Side-chain replacements in an antibody Fv against DNA polymerase III subunit beta

The target, from bacterial DNA polymerase III subunit beta: MGLIIESTENKKILITGTDIELQTLYGRVEFAARANGKTLEIALSTFASLEAFEAKASVITTSVPMGNLNVELEAGQAQDLDNSLMYMKAALEQEGYSVIIEE

The starting antibody Fv: VH: EVQLVESGGVVVQPGGSLRLSCAASGFSVSMYNMSWVRQAPGKGLEWVSLIQPVRGTTYYADSVKGRFTISRDNSKNSLYLQMSSLRAEDTALYYCASGGPGGFSSLGFAMAVWGKGTTVTVSS VL: DIQMTQSPSSLSASVGDRVTITCQASQVIYDELNWYQQKPGKAPKLLIYDATKLHTGVPSRFSGSGSGTDFTFTISSLQPEDIATYYCQQSDDFPWTFGPGTKVDIK

Predicted complex (target, then binder):
């Protein structure tokens, strides 16, 4: 499962160090549960497409932020992939991208 | 380059109000925990407030609850601290601090990026 | 609130000496413990995160150990540029809290 990250009228996807625009990126998340049970670490890796990811291509560095997102979970939320995808989608939408969770 | 720059510190009277600003560059404030940390003259560090990524849940030190409000403006890539009902004990150098960009499992909730601080003096 | 203590409050040592600072939390904080260096007139600098992990660009003479409530910060061979105040800080529960600091000087 991954993320389809799409440019919008107000937020373009630019390859780092260039003026080259992409319409979409494919995102993969990894998560790590902290021992304290309170927090979820979420890492985003981006690829040119689902096909690139499946072909084991390298990550692509763009204006879409990649990094270690650390969130305090609400009571009853699991430290799992579904919540990790949901939090990363929301964060990227707050940056102005359109994001779809893909199976 | 990753950078935080604070501004807005001045001399203010007790009971007064003041808003501090922190401009971020090299990363997006919405993707990381953003904190204010203060240091009174000759004293240690005191964490003041934090705003979380995504939902923007806020937390405060007990000493400032009800008087200070942390906020962010993603369009300006900036963090704010609105202070009211200021007291002499709020006199300090105020730092903006963040986890900032890092790799997976790299930093947890550590504060890797710091500004130079802005001085607030509460005096008659 | 989680109270953090540090020992000693200050120390003086010679260049090349091994320096050890301890930090204690009032409750279990697992590995949610960070160490910062602050030189006079400068912003704090992160050295160690998650109790034991060295932050990027930090010299290997700095190290951290411990878990739970008892933590140790070590400088294996003190250098002149290590004159600073060192703070531990817990990030397990809000409000986040710092230790009172340990001032390190050269004899």

The site spans a target helix (Y87 to E95), strand residues (T39, E41 and N68 to E72) and nearby loops. The heavy chain covers the helix and much of the strand surface, while the light chain brings acidic side chains to target R34 and K38. Numbering is sequential along each chain rather than by an antibody convention.

All structures and binding effects here come from evaluating computer-modelled interfaces, and none is measured. Each design is built on, and compared with, the best one so far, which I call the template.

1. Heavy-chain N33->H replaces a CDR-H1 asparagine that hydrogen bonds to the backbone of target N70. Computed binding is essentially unchanged, so the template stays. Histidine finds no lasting partner and light-chain D92 loses its backbone bond to target K38, while heavy-chain M31 gains packing on target E95. The N33 bond may be dispensable, or the changes may offset each other.

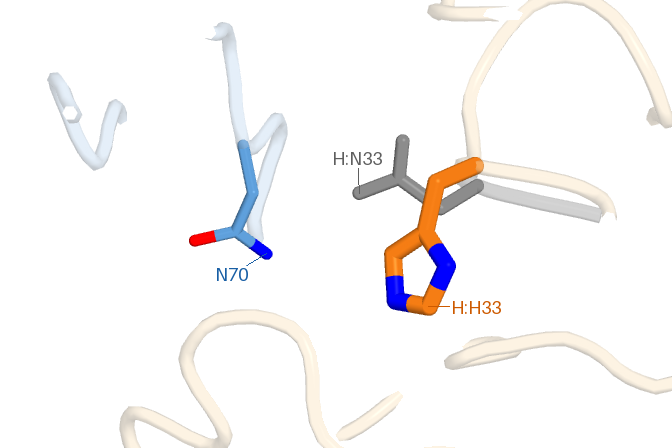
Heavy-chain N33->H beside target N70, with the old side chain gray, the new one orange and target residues blue. Each close-up shows one of several predicted models, with close polar atoms joined by dashes; the text goes by what most predictions agree on, which may be fewer bonds.

2. Heavy-chain G99->E adds a side chain in CDR-H3, where glycine has no stable contact with the target. Computed binding goes up sharply, and this becomes the template. The glutamate only grazes target N70, while heavy-chain M31 gains packing on target E95 and heavy-chain S106 on target N68. That hardly explains so large an effect. Replacing a flexible glycine may help settle the loop.

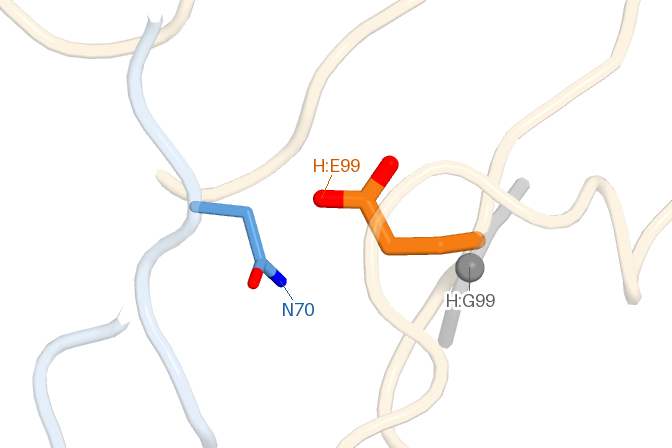
Heavy-chain G99->E near target N70.

3. Heavy-chain S30->W exchanges a CDR-H1 serine that hydrogen bonds to target E95 on the helix. The design is predicted to bind worse and is dropped. Tryptophan rests against target Q94 without the E95 bond, and heavy-chain S106 loses its packing on target N68. A small hydroxyl probably suits this polar end of the helix better than a bulky ring.

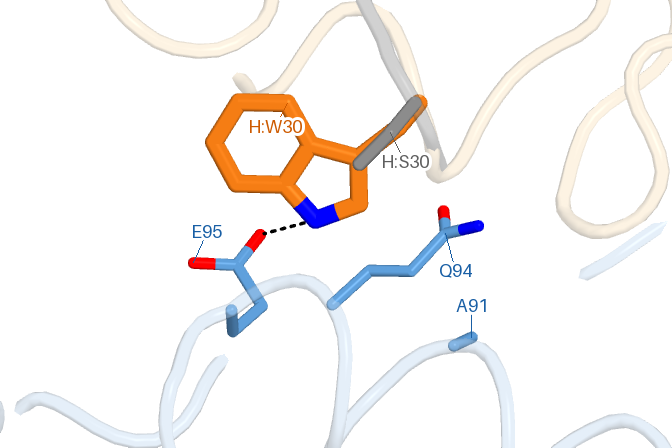
Heavy-chain S30->W with target A91, Q94 and E95.

4. Light-chain E32->D shortens a CDR-L1 acid that lies against target R34 and forms a salt bridge with it. Predicted binding is stronger, so D32 joins the template. The salt bridge survives, and light-chain D92 gains a backbone hydrogen bond to target N36. Heavy-chain V54 picks up target A90 but loses Y87 and Q94, and heavy-chain S106 stops packing on target N68. Aspartate may hold the same charge pair with less flexibility, letting the light chain sit more comfortably.

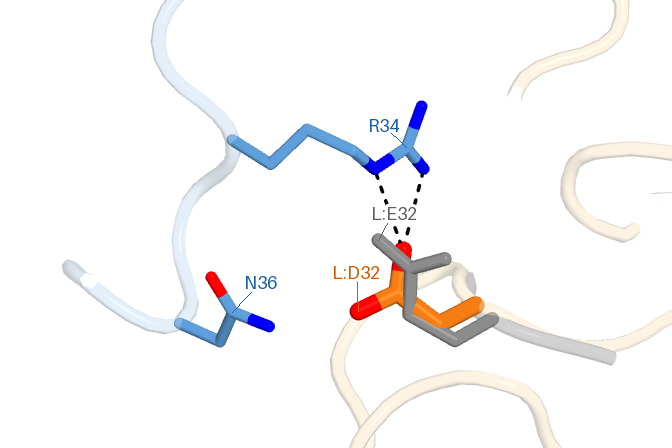
Light-chain E32->D with target R34 and N36.

5. Heavy-chain F104->T comes together with light-chain F94->Y. In the template, F104 of CDR-H3 has no consistent target contact, and F94 of CDR-L3 lies against target E72. Computed binding goes down, and neither is kept. T104 just brushes target N68, and Y94 still meets E72. Despite some new contacts elsewhere, heavy-chain Q52 loses its hold on target E72 and light-chain D92 its bond to target N36. Those losses may matter, but either replacement could be responsible.

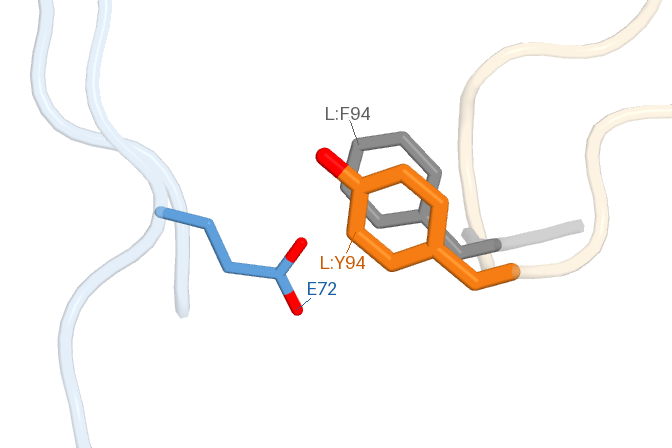
Light-chain F94->Y beside target E72.

6. Heavy-chain Q52->L is paired with heavy-chain S106->T. Q52, in CDR-H2, packs against target E72 and hydrogen bonds to its backbone, while S106, in CDR-H3, hydrogen bonds to target E41. Predicted binding is much weaker, and the template stands. Threonine keeps the E41 bond and adds packing there. Leucine still touches E72, but its hydrocarbon side chain cannot bond to the backbone. That makes L52 the likelier cause, although the pairing prevents a firm assignment.

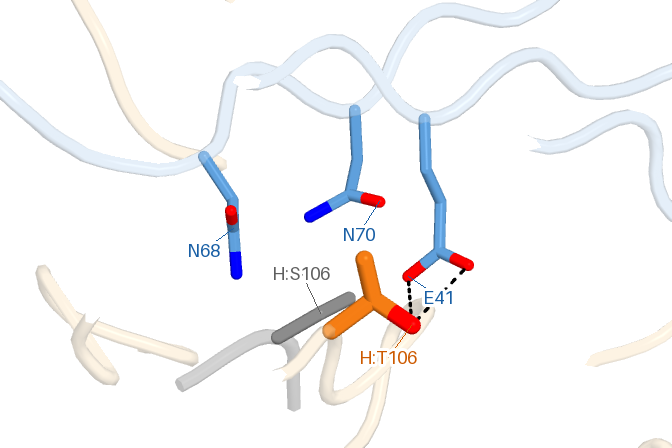
Heavy-chain S106->T with target E41, N68 and N70.

7. Heavy-chain S30->W is now made on the template carrying light-chain D32, where the serine touches target Q94 and hydrogen bonds to target E95. This version is predicted to bind far worse and is discarded. The model gives no reliable placement for the antibody, so there are no new contacts to interpret. Crowding against the helix is a plausible reason.

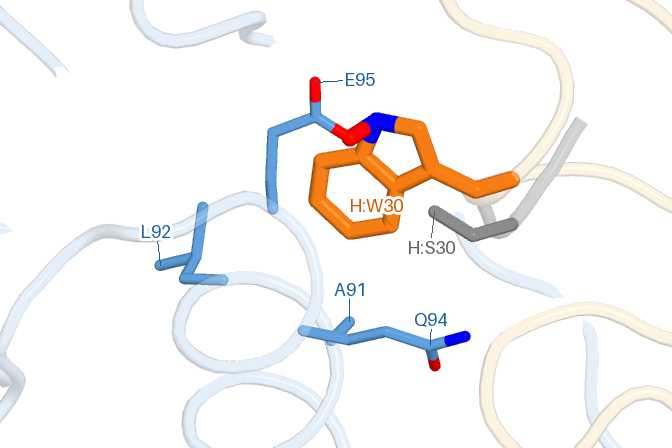
Heavy-chain S30->W with target A91, L92, Q94 and E95.

8. Heavy-chain G108->S is combined with light-chain D50->G. The CDR-H3 glycine makes a backbone hydrogen bond to target N70, and the CDR-L2 aspartate pairs with target R34 while sitting near the like-charged target E41. Computed binding falls steeply, so both are left behind. No dependable arrangement of the complex emerges. Removing D50 sacrifices a salt bridge along with any repulsion, and serine may disturb a backbone shape that glycine allows. The two effects cannot be separated.

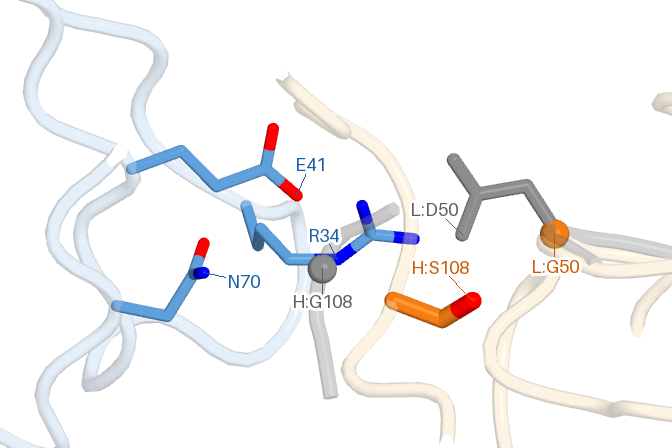
Heavy-chain G108->S and light-chain D50->G, laid onto the earlier design's pose, with target R34, E41 and N70.

9. Heavy-chain S28->W and E99->R are made together. S28, in CDR-H1, hydrogen bonds to target E95, and E99 has only a glancing contact with target N70. The pair is predicted to bind much worse and is not kept. The docking is too uncertain to show contacts. Extra bulk near the helix, the charge reversal in CDR-H3, or both could be at fault.

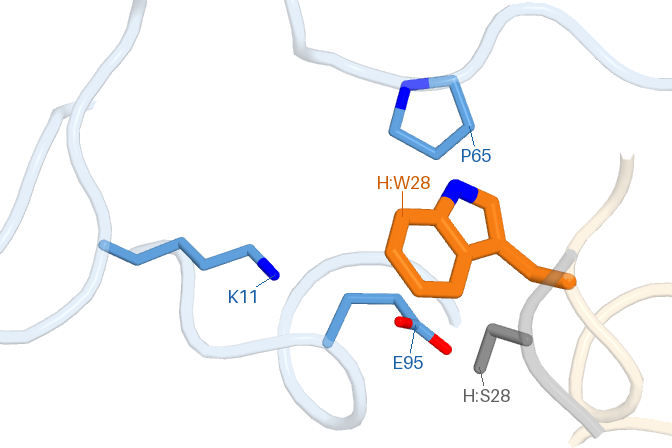
Heavy-chain S28->W with target K11, P65 and E95.

10. Heavy-chain F104->Y adds a hydroxyl to a ring with no persistent target contact. Predicted binding stays about level, and the template keeps phenylalanine. Tyrosine only skims target N68. Heavy-chain V54 regains target Y87 and Q94, and heavy-chain S106 packs on N68 again, to no net effect. The hydroxyl seems to be tolerated without finding anything useful to do.

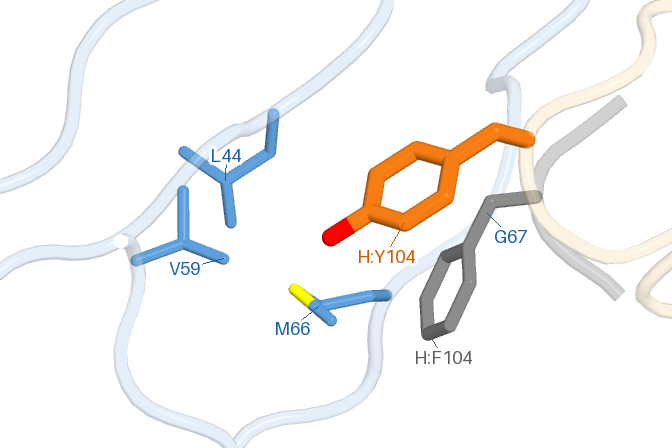
Heavy-chain F104->Y with target L44, V59, M66 and G67.

11. Light-chain D92->H changes a CDR-L3 residue whose backbone hydrogen bonds to target N36. Computed binding goes down a long way, and aspartate stays. The complex cannot be modelled with confidence. A backbone bond does not itself require aspartate, so the problem may be histidine's larger ring or the loss of negative charge near the basic target loop holding R34 and K38.

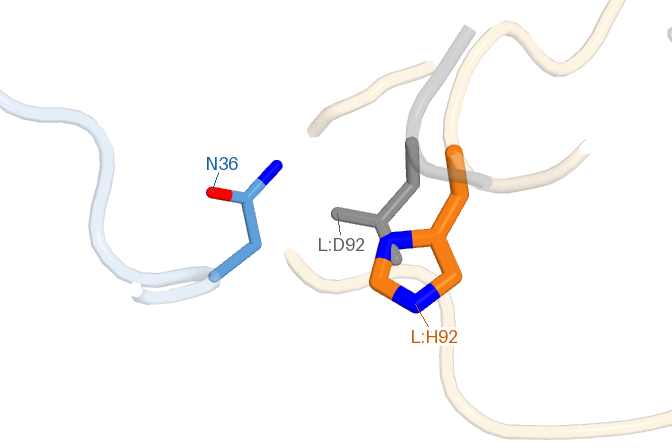
Light-chain D92->H beside target N36.

12. Heavy-chain S30->F accompanies heavy-chain P53->L. The serine contacts target Q94 and bonds to E95, and the CDR-H2 proline rests on target L69. Predicted binding is far weaker, so the template is unchanged. No trustworthy binding geometry is found. Another large ring at position 30 echoes the tryptophan results, but losing proline could also loosen CDR-H2, so neither can be blamed alone.

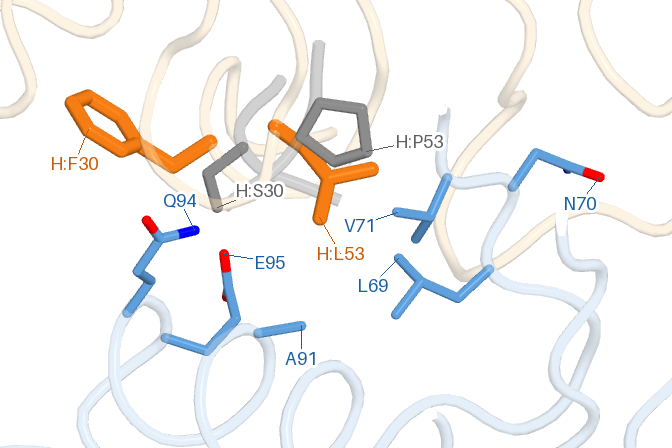
Heavy-chain P53->L and S30->F with target L69, N70, V71, A91, Q94 and E95.

13. Heavy-chain S106->I removes the hydroxyl that bonds to target E41. The design is predicted to bind worse and is set aside. Isoleucine packs against target E41 and N68 but makes no hydrogen bond. Covering a carboxylate with hydrocarbon is probably a poor trade for giving it a polar partner.

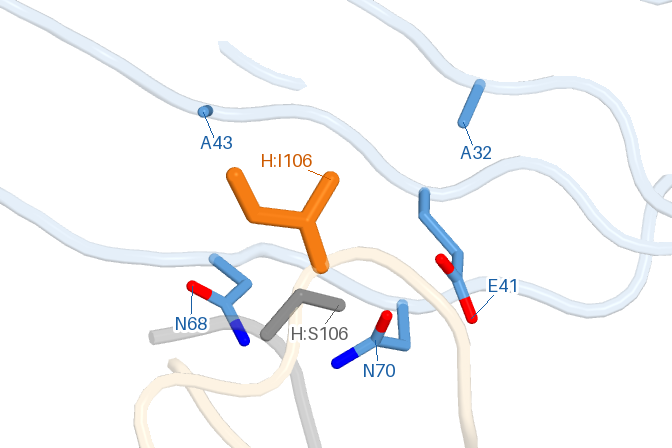
Heavy-chain S106->I with target A32, E41, A43, N68 and N70.

14. Heavy-chain S105->E replaces a CDR-H3 serine whose backbone hydrogen bonds to target N68. Computed binding goes up, and E105 is carried forward. The glutamate itself has little contact with N68, but neighboring heavy-chain S106 now hydrogen bonds to it. The benefit may be indirect, through a loop position that lets S106 serve both target E41 and N68.

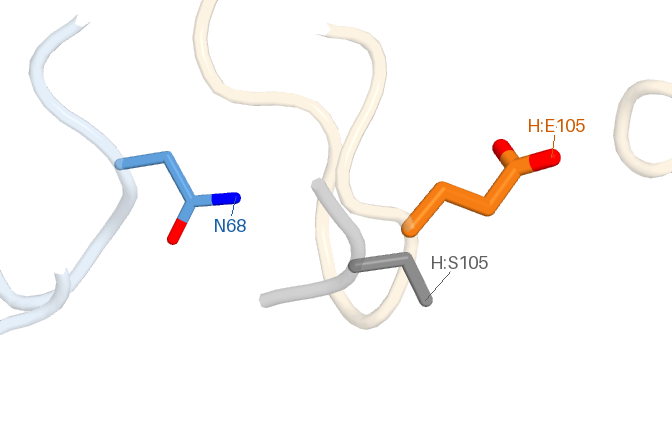
Heavy-chain S105->E near target N68.

15. Heavy-chain S30->W is made on the template with E105, where the serine packs against target Q94 and hydrogen bonds to both Q94 and E95. Predicted binding is weaker, and serine remains. Tryptophan keeps the Q94 packing and even bonds to E95, but the hydrogen bonding to Q94 disappears. Loss of the E95 bond therefore cannot explain every tryptophan result, and a poor fit for bulky side chains is the more consistent inference.

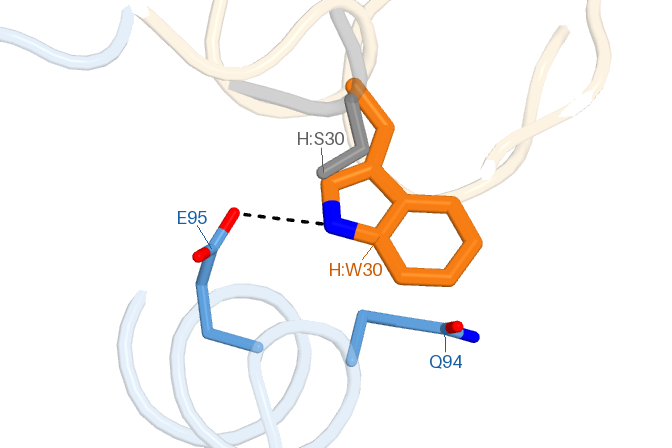
Heavy-chain S30->W with target Q94 and E95.

16. Heavy-chain V29->F and M31->F both alter CDR-H1. V29 has no regular target contact, while M31 lies against target P65, A91 and E95. The design is predicted to bind better and becomes the template. F31 keeps those contacts and reaches target M88 and L92, whereas F29 only brushes E95. Heavy-chain S28 trades its E95 bond for packing on target P65, and heavy-chain V54 leaves target A90. Fuller coverage of a hydrophobic patch by F31 is the likely reason, though F29 may contribute by shaping the loop.

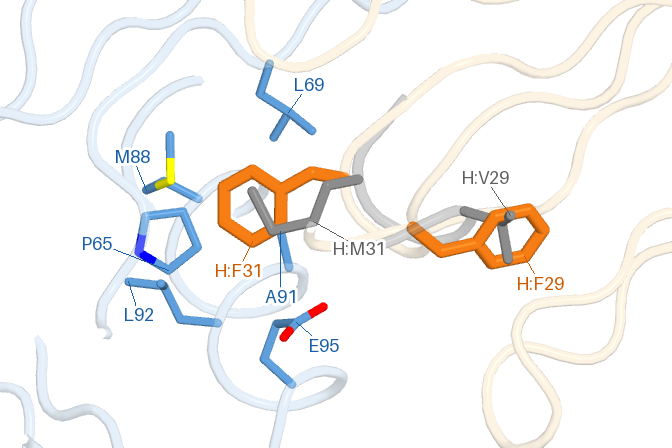
Heavy-chain M31->F and V29->F with target P65, L69, M88, A91, L92 and E95.

Design 16 is the best overall. It carries heavy-chain V29->F, M31->F, G99->E and S105->E plus light-chain E32->D. Its interface is modelled with confidence, and its predicted binding is far stronger than that of the starting Fv.

The final sequence: VH: EVQLVESGGVVVQPGGSLRLSCAASGFSFSFYNMSWVRQAPGKGLEWVSLIQPVRGTTYYADSVKGRFTISRDNSKNSLYLQMSSLRAEDTALYYCASEGPGGFESLGFAMAVWGKGTTVTVSS VL: DIQMTQSPSSLSASVGDRVTITCQASQVIYDDLNWYQQKPGKAPKLLIYDATKLHTGVPSRFSGSGSGTDFTFTISSLQPEDIATYYCQQSDDFPWTFGPGTKVDIK

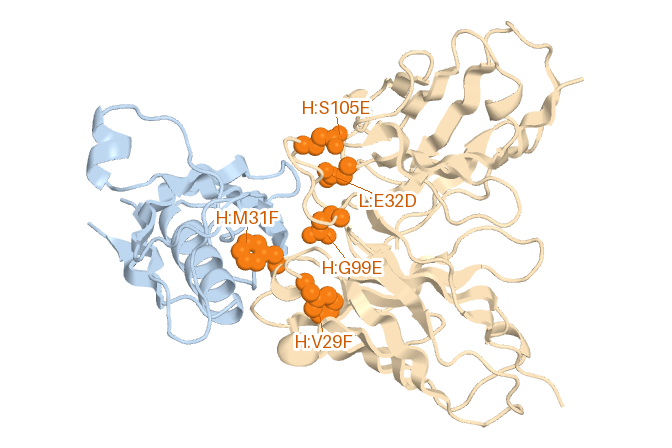
The whole final complex, with the target pale blue, the antibody pale orange and the side chains that differ from the start as orange spheres.

At the target helix, the predictions favor a small polar residue at heavy-chain 30 for Q94 and E95, and an aromatic at heavy-chain 31 for the patch around P65, M88, A91 and L92, the latter tested only alongside F29. Heavy-chain P53 and V54 add nonpolar packing on target L69, and heavy-chain R55 pairs with target E74.

Along the strands, the preferred designs keep hydrogen bonding partners: heavy-chain Q52 for target E72, S106 for target E41 and N68, and the G108 backbone for target N70. Glutamates at heavy-chain 99 and 105 raise computed binding despite little direct contact. The basic target loop appears to want acids, with light-chain D31, D32 and D50 around R34, D93 at K38, and D92 beside N36.

The predictions argue against tryptophan at heavy-chain 30, isoleucine at heavy-chain 106 and histidine at light-chain 92. Replacing heavy-chain Q52, P53 or G108, removing light-chain D50, or putting tryptophan at heavy-chain 28 or arginine at heavy-chain 99 also looks risky, although that evidence comes only from paired replacements.